# Designing a minibinder against a bacterial metal sensitive transcriptional repressor

Target sequence: MGAGHGYIGDKDDYLKRLRRIEGQIRGLQRMVEQEQYCIDILTQVSAATKALRSVALGLLDAHMAHCLVQAAAAGGEEADQKVREASDAIARLLRS

Starting binder sequence: MSEKRKKVKEMFKKLFDKHVGNEDFDEDEFVEDAEKFIEEVHEKFGISKEAIASILAAIFMFYKIFGLTKEEAAELFARYVENYLKIVSQ

Predicted structure:
Amino acid sequence: MGAGHGYIGDKDDYLKRLRRIEGQIRGLQRMVEQEQYCIDILTQVSAATKALRSVALGLLDAHMAHCLVQAAAAGGEEADQKVREASDAIARLLRS
Amino acid sequence: MSEKRKKVKEMFKKLFDKHVGNEDFDEDEFVEDAEKFIEEVHEKFGISKEAIASILAAIFMFYKIFGLTKEEAAELFARYVENYLKIVSQ
Repeated sequence: MGAGHGYIGDKDDYLKRLRRIEGQIRGLQRMVEQEQYCIDILTQVSAATKALRSVALGLLDAHMAHCLVQAAAAGGEEADQKVREASDAIARLLRS
Repeated sequence: MSEKRKKVKEMFKKLFDKHVGNEDFDEDEFVEDAEKFIEEVHEKFGISKEAIASILAAIFMFYKIFGLTKEEAAELFARYVENYLKIVSQ
């Protein structure tokens, strides 16, 4: 009954966070134009990356909330085949 | 709930530690260990094997795209397991 992870996925919240990241990217453009020290620029790249990563986590949470509801409803017939397929896909992902 | 969370994180970390970031990554060994992990979590906590597999896939996809520390990955795993358990325990 509890609310899922969809609260982080609120459209207005995502847009607000993306606008902040947009500002961070504009700041990076100015730093490059001004030929600032590359370590200072890399620090700002790291910050922007972390901000985007946080948005991506929110999207993943919203997606998983949906998928877990579907899995709970499905009943699990022939789960072993799907488990093997998922395990194979993950292994290929990790190898690459 | 807190006890289950700690146990699930511990089990996930063992899988992660053995295989992730290893220069000698063995796909077949990972598949065997992942299937055993899914079975064990299912048996111990009553969580659908499909749910566990989906959670693993999501976490490792995110890890590959953005990176995750072991602790971050384990925390995500535990959080999604908790979410599943809340859904089914209505």

All structures and effects described here come from computation, and none has been measured in an experiment.

## Along the binder's third helix

The first step is S54E, in helix 3 of the binder, and predicted binding is essentially unchanged. The serine only grazes the target's M64, and the glutamate does no more. A charged side chain has little to offer a methionine, which may explain why the extra length goes unrewarded. S54 stays.

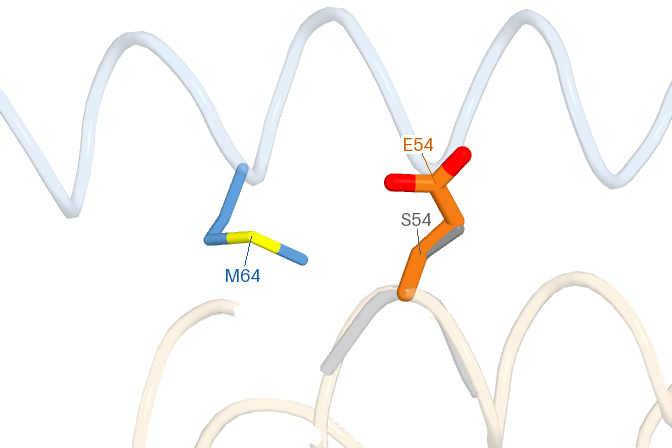
S54E beside the target's M64, with the old side chain in gray, the new one in orange and the target's residues in blue. Dashes in these pictures mark polar contacts in a single prediction; only those that persist from model to model count as bonds in the text.

With F66R, at the far end of the same helix, the modelled interface deteriorates sharply. The phenylalanine lies against the target's R53 and A56, where a flat ring can cover both a methyl group and the stem of an arginine. The mutant cannot be placed on the target with confidence, so its contacts are unknown. Plausibly, it suffers both from losing that cover and from bringing a positive charge close to R53. F66 is retained.

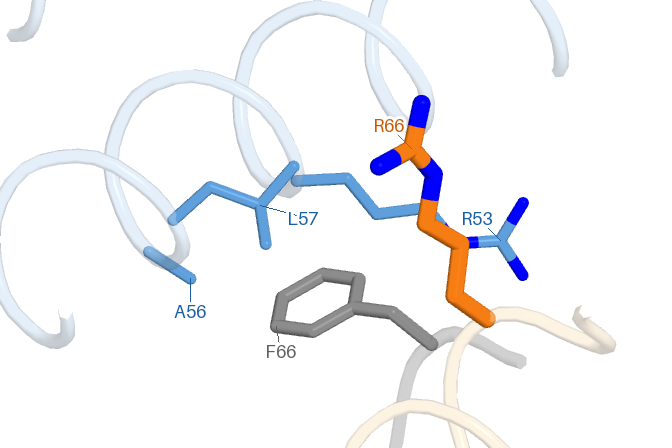
F66R with the target's R53, A56 and L57.

The next step, E50L/M61T, also in helix 3, is computed to be favorable. E50 rests on the target's K82 and forms a salt bridge with it, whereas the leucine merely brushes the target's E78. Position 61 stays at the fringe of the target's L93 as either methionine or threonine. Elsewhere, the binder's V31 gains contact with the target's D88. These changes do not readily explain the gain, and neither mutation can take the credit alone, but the salt bridge is evidently dispensable in this pairing. The double mutant becomes the best design so far.

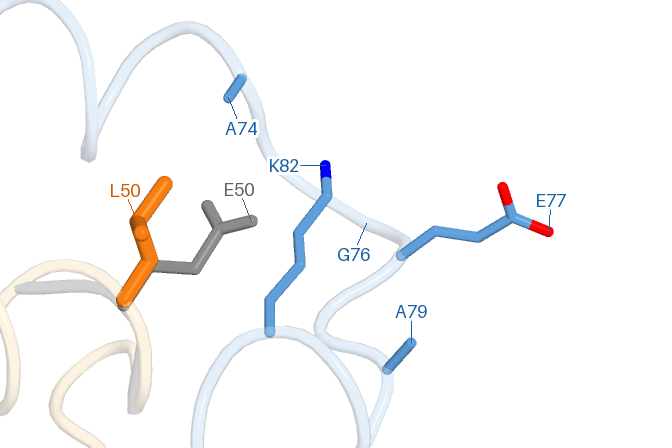
E50L with the target's A74, G76, E77, A79 and K82.

## Around the target's L68 and L93

N83M, in helix 4 of the binder, gives a design that is predicted to bind more tightly. The asparagine hardly reaches the target's L68, while the methionine settles against M64, A65 and L68 together. This patch is nonpolar, and a long, flexible, nonpolar side chain probably suits it better than a short amide that needs hydrogen-bonding partners. The mutation is carried forward.

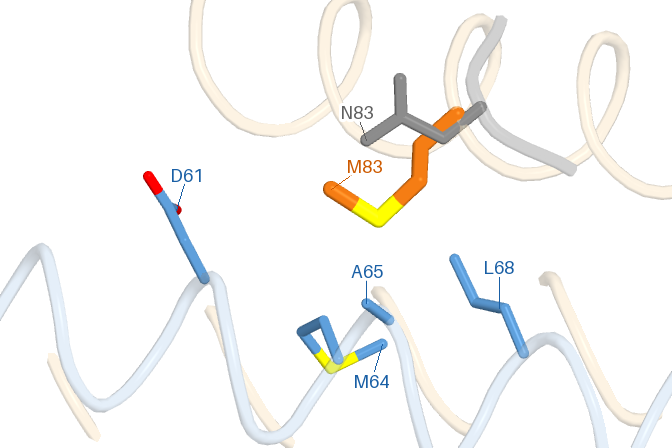
N83M with the target's D61, M64, A65 and L68.

After K64L, in helix 3, predicted binding is weaker. The lysine lays its hydrocarbon stem on the target's L93 and donates a hydrogen bond to the backbone of S96, the target's last residue. Leucine preserves the contact with L93 but has no polar tip. The position seems to favor a side chain that can serve both a nonpolar neighbor and an exposed chain end, and K64 remains.

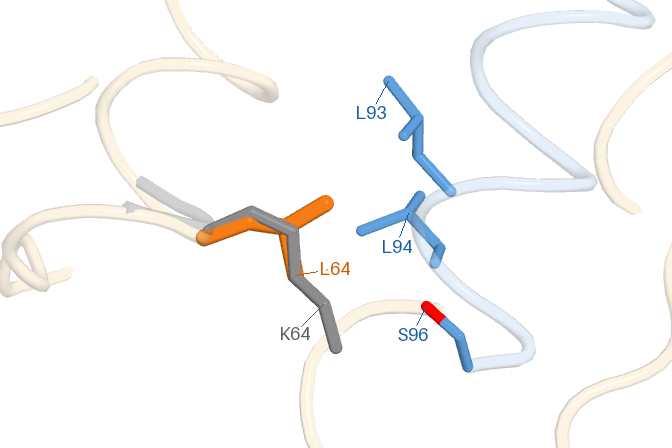
K64L with the target's L93, L94 and S96.

## Facing the target's last helix

The pair K4I/A34L leaves the ranking about where it was. Position 4, in helix 1, has no lasting contact with the target in either form. In helix 2, A34 only skims the target's S87, and the larger leucine presses on both S87 and I90. However, the binder's F25 loses contact with the target's A91, and its V31 with D88. The new packing may simply be offset by these losses. Neither mutation is kept.

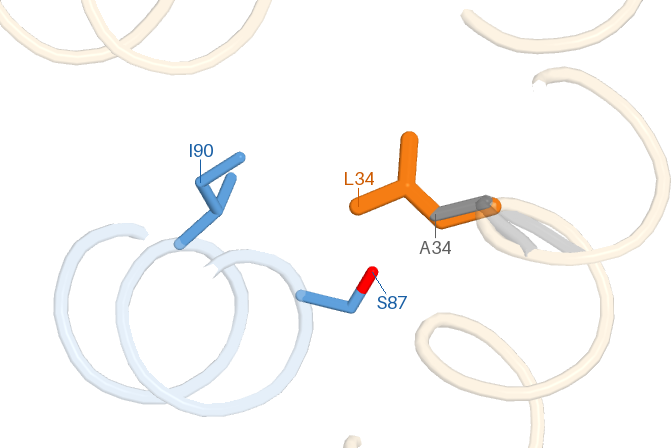
A34L with the target's S87 and I90.

S54A/Y63H, in helix 3, likewise makes little computed difference. Alanine at 54 stays as marginal to the target's M64 as serine. Y63 leans on the target's L94, a contact the smaller histidine does not sustain, while the binder's L50 and A53 pick up the target's A79 and V83, respectively. The tyrosine's contact thus appears expendable, at least alongside these gains. The best design so far is unchanged.

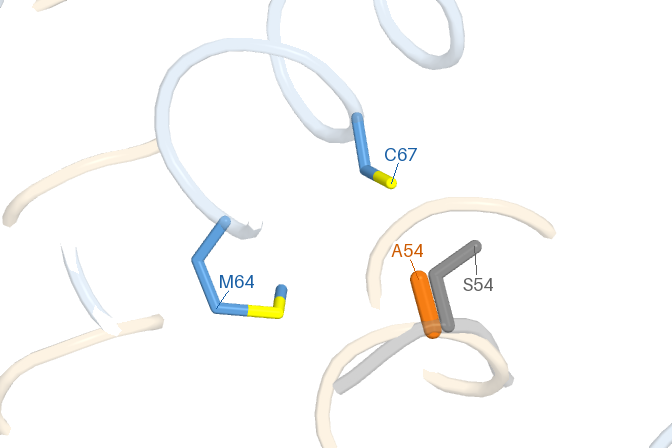
S54A with the target's M64 and C67.

## The middle of helix 3

With the triple mutation S54I/A57K/A58G, the modelled interface improves. Where serine only grazes the target's M64, isoleucine fits against M64, C67 and L68. Lysine at 57 maintains the alanine's contact with the target's I90, and glycine at 58 gives up most of the alanine's packing against the target's L60 and M64. The binder's A53 also gains the target's V83.

Isoleucine is an attractive explanation, since it supplies the nonpolar bulk that serine, glutamate and alanine lack at this position. No variant isolates it, however, so the gain belongs to the trio. All three mutations enter the best design so far.

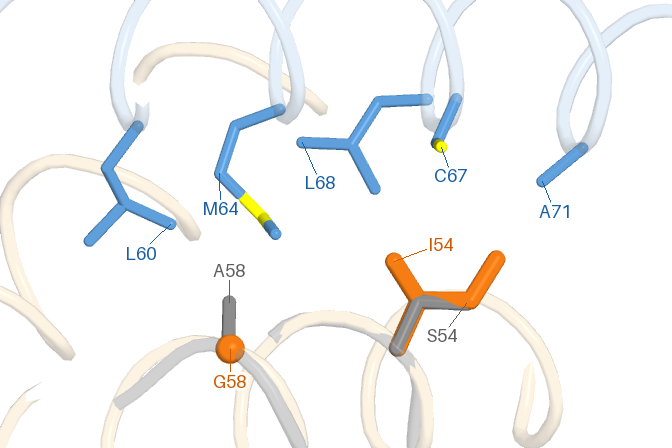
S54I and A58G with the target's L60, M64, C67, L68 and A71.

The step I55S/K57A/K86E is computed to be unfavorable. I55 sits against the target's L68, but the small, polar serine makes only glancing contact with L68 and M64. Returning position 57 to alanine preserves contact with the target's I90, and position 86, in helix 4, stays clear of the target with either charge. The binder's E27 gains the target's R92, while its M83 loses M64. Looser packing on the nonpolar patch is a likely cause, and the mutations are dropped.

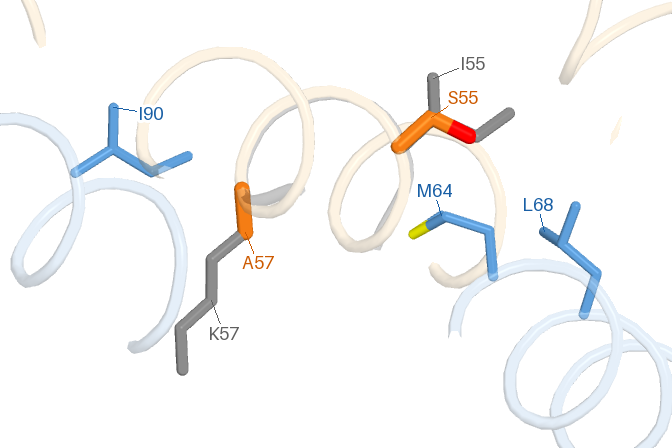
I55S and K57A with the target's M64, L68 and I90.

K4I/I55S/K57A also ranks lower than the best design so far. Position 4 remains away from the interface, S55 again gives up the firm contact with the target's L68, and A57 still meets I90. The binder's M83 once more loses the target's M64, and its I54 loses C67. The recurring setback points to the shared pair, I55S/K57A, without separating the two. The contacts suggest that I55 helps its neighbors seat themselves, although a contribution from K57 cannot be excluded. This variant is set aside too.

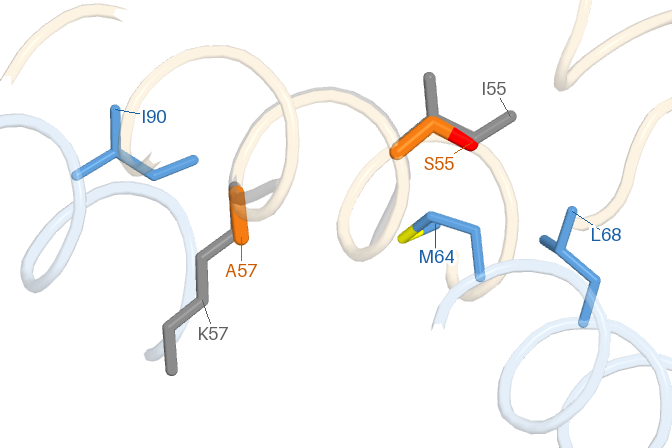
I55S and K57A, from the variant that includes K4I, with the target's M64, L68 and I90.

## Helix 2, the adjoining loop and helix 4

I47V, in the loop between the binder's helices 2 and 3, is computed to be neutral. Neither side chain makes steady contact with the target, so removing a methylene group here has little direct bearing on recognition. A new contact between the binder's E27 and the target's R92 brings no evident benefit, and I47 stays.

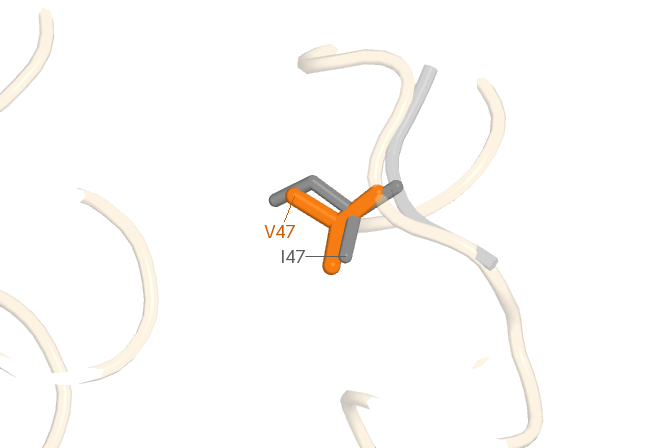
I47V, with no target residue near enough to be drawn.

With V31K/E35N, in helix 2, predicted binding holds steady. V31 lies across the target's R84, S87 and D88, whereas the lysine reaches D88 and A91 and forms a salt bridge with D88. At position 35, the glutamate's packing and salt bridge with the target's R84 give way to a hydrogen bond from asparagine to S87. The binder's F25 also loses the target's A91, and its K49 loses a salt bridge to D80. This largely polar surface seems to accept different pairings without a net gain. The pair is not adopted.

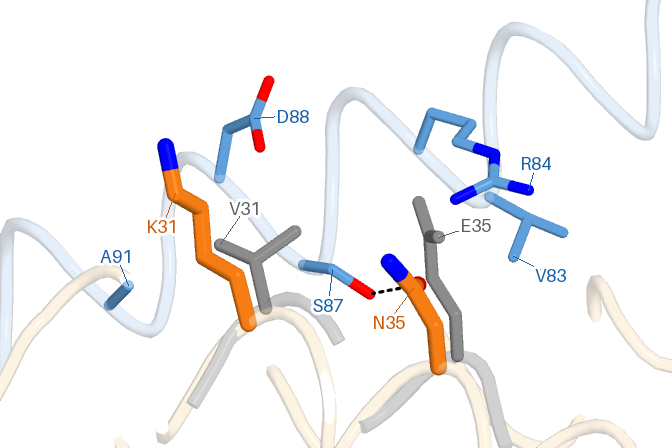
V31K and E35N with the target's V83, R84, S87, D88 and A91.

Y84F, in helix 4, ranks about level with the best design so far. The tyrosine rests on the target's L68 and A72, and the phenylalanine keeps both while adding A71. The ring presumably does the work against these nonpolar residues, with the hydroxyl mattering little. Y84 is left in place.

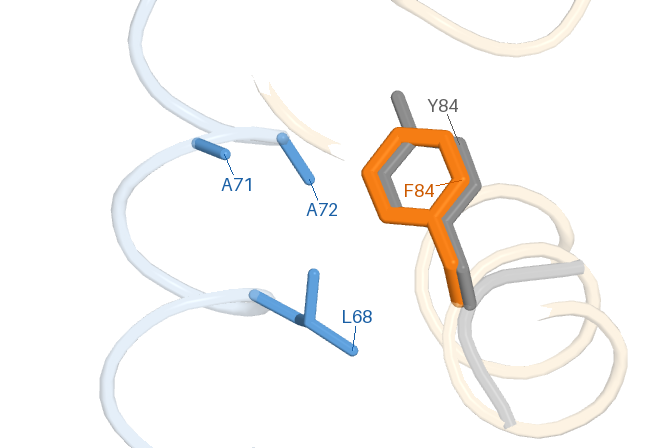
Y84F with the target's L68, A71 and A72.

Taken alone, E35N has no appreciable effect on predicted binding. The salt bridge with the target's R84 is again traded for a hydrogen bond to S87. The binder's V31 loses R84, and its V88 gains the target's A72. Exposed salt bridges often contribute little because water solvates the separate charges well, which could explain the even exchange. The design keeps E35.

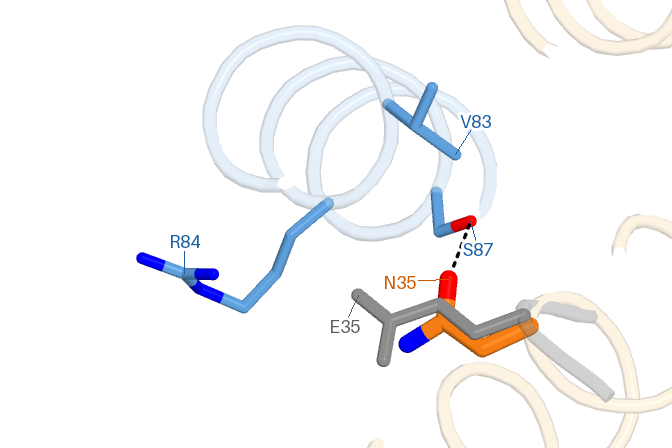
E35N as a single mutation, with the target's V83, R84 and S87.

The combination E35N/F45L neither raises nor lowers the ranking noticeably. N35 makes the same switch from the target's R84 to S87, and position 45, in helix 2, has no persistent target contact as phenylalanine or leucine. The binder's L50 gains the target's A79 and V83, while its V31 loses R84 and its K49 loses the salt bridge to D80. The contacts along this side appear able to shift at little cost. Neither mutation is carried forward.

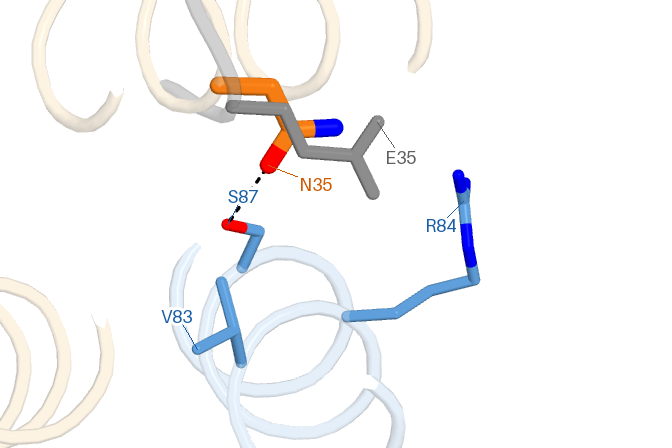
E35N, from the variant that includes F45L, with the target's V83, R84 and S87.

## The target's D61 and its C-terminal tail

The F25L/R79E/Y80H variant is predicted to bind more weakly. In the loop before helix 2, F25 covers the target's A91, L94 and R95. The leucine gives up A91 but adds a backbone hydrogen bond with R95. In helix 4, R79 forms a salt bridge with the target's D61, whereas glutamate, which shares the aspartate's charge, finds no steady partner. Y80 hydrogen-bonds to D61 and packs against the target's L60, D61 and M64. Histidine retains the hydrogen bond, but of that packing it keeps only M64.

The binder's I54 and M83 both lose the target's M64, although its L56 gains I90. Charge reversal beside D61 and thinner packing around M64 are both credible causes, and this step cannot distinguish them or exclude F25L. The mutations are discarded.

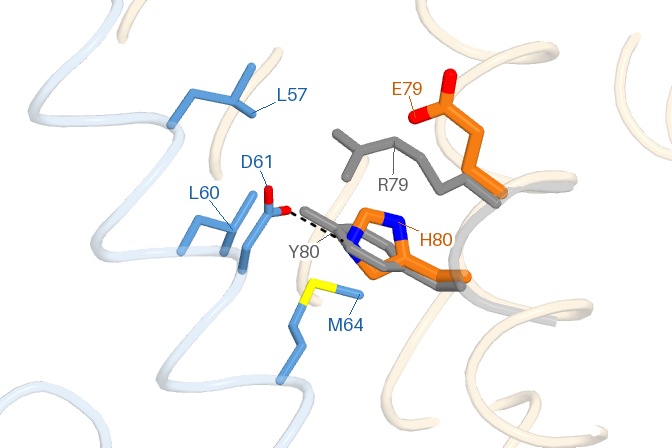
R79E and Y80H with the target's L57, L60, D61 and M64.

## The assembled interface

The best design overall carries E50L/S54I/A57K/A58G/M61T/N83M. It ranks far higher than the starting binder, and its interface is modelled with confidence.

Final binder sequence: MSEKRKKVKEMFKKLFDKHVGNEDFDEDEFVEDAEKFIEEVHEKFGISKLAIAIILKGIFTFYKIFGLTKEEAAELFARYVEMYLKIVSQ

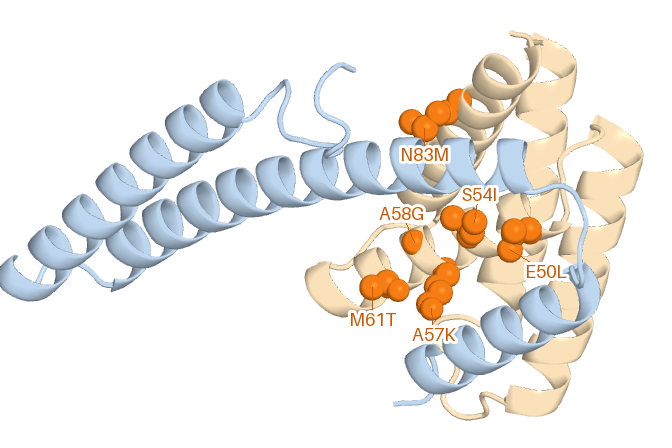
The final complex, with the target in pale blue, the binder in pale orange and the side chains that differ from the start as orange spheres.

The predictions favor generous nonpolar coverage of the target's M64–L68 patch. The binder supplies it with methionine at 83, the only mutation computed to help on its own, together with isoleucines at 54 and 55 and an aromatic ring at 84. A second nonpolar area, around the target's I90 and L94, is covered by the binder's F25, F30 and F60, of which the last two are untested.

Where the target mixes polar and nonpolar groups, the favored binder residues are phenylalanine at 66 against R53 and A56, lysine at 64 beside L93 and the chain end, and arginine at 79 with tyrosine at 80 facing D61. The evidence for that last pair comes only from a combined step. The binder's positions 31 and 35 tolerate the polar alternatives tried, and the mutations at 45 and 47 offer no predicted gain.

Above all, the predictions argue against arginine at binder position 66. They also disfavor removing the polar tip at 64, combining serine at 55 with alanine at 57, and the set of mutations that turns 79 acidic while shrinking the aromatic residues at 25 and 80.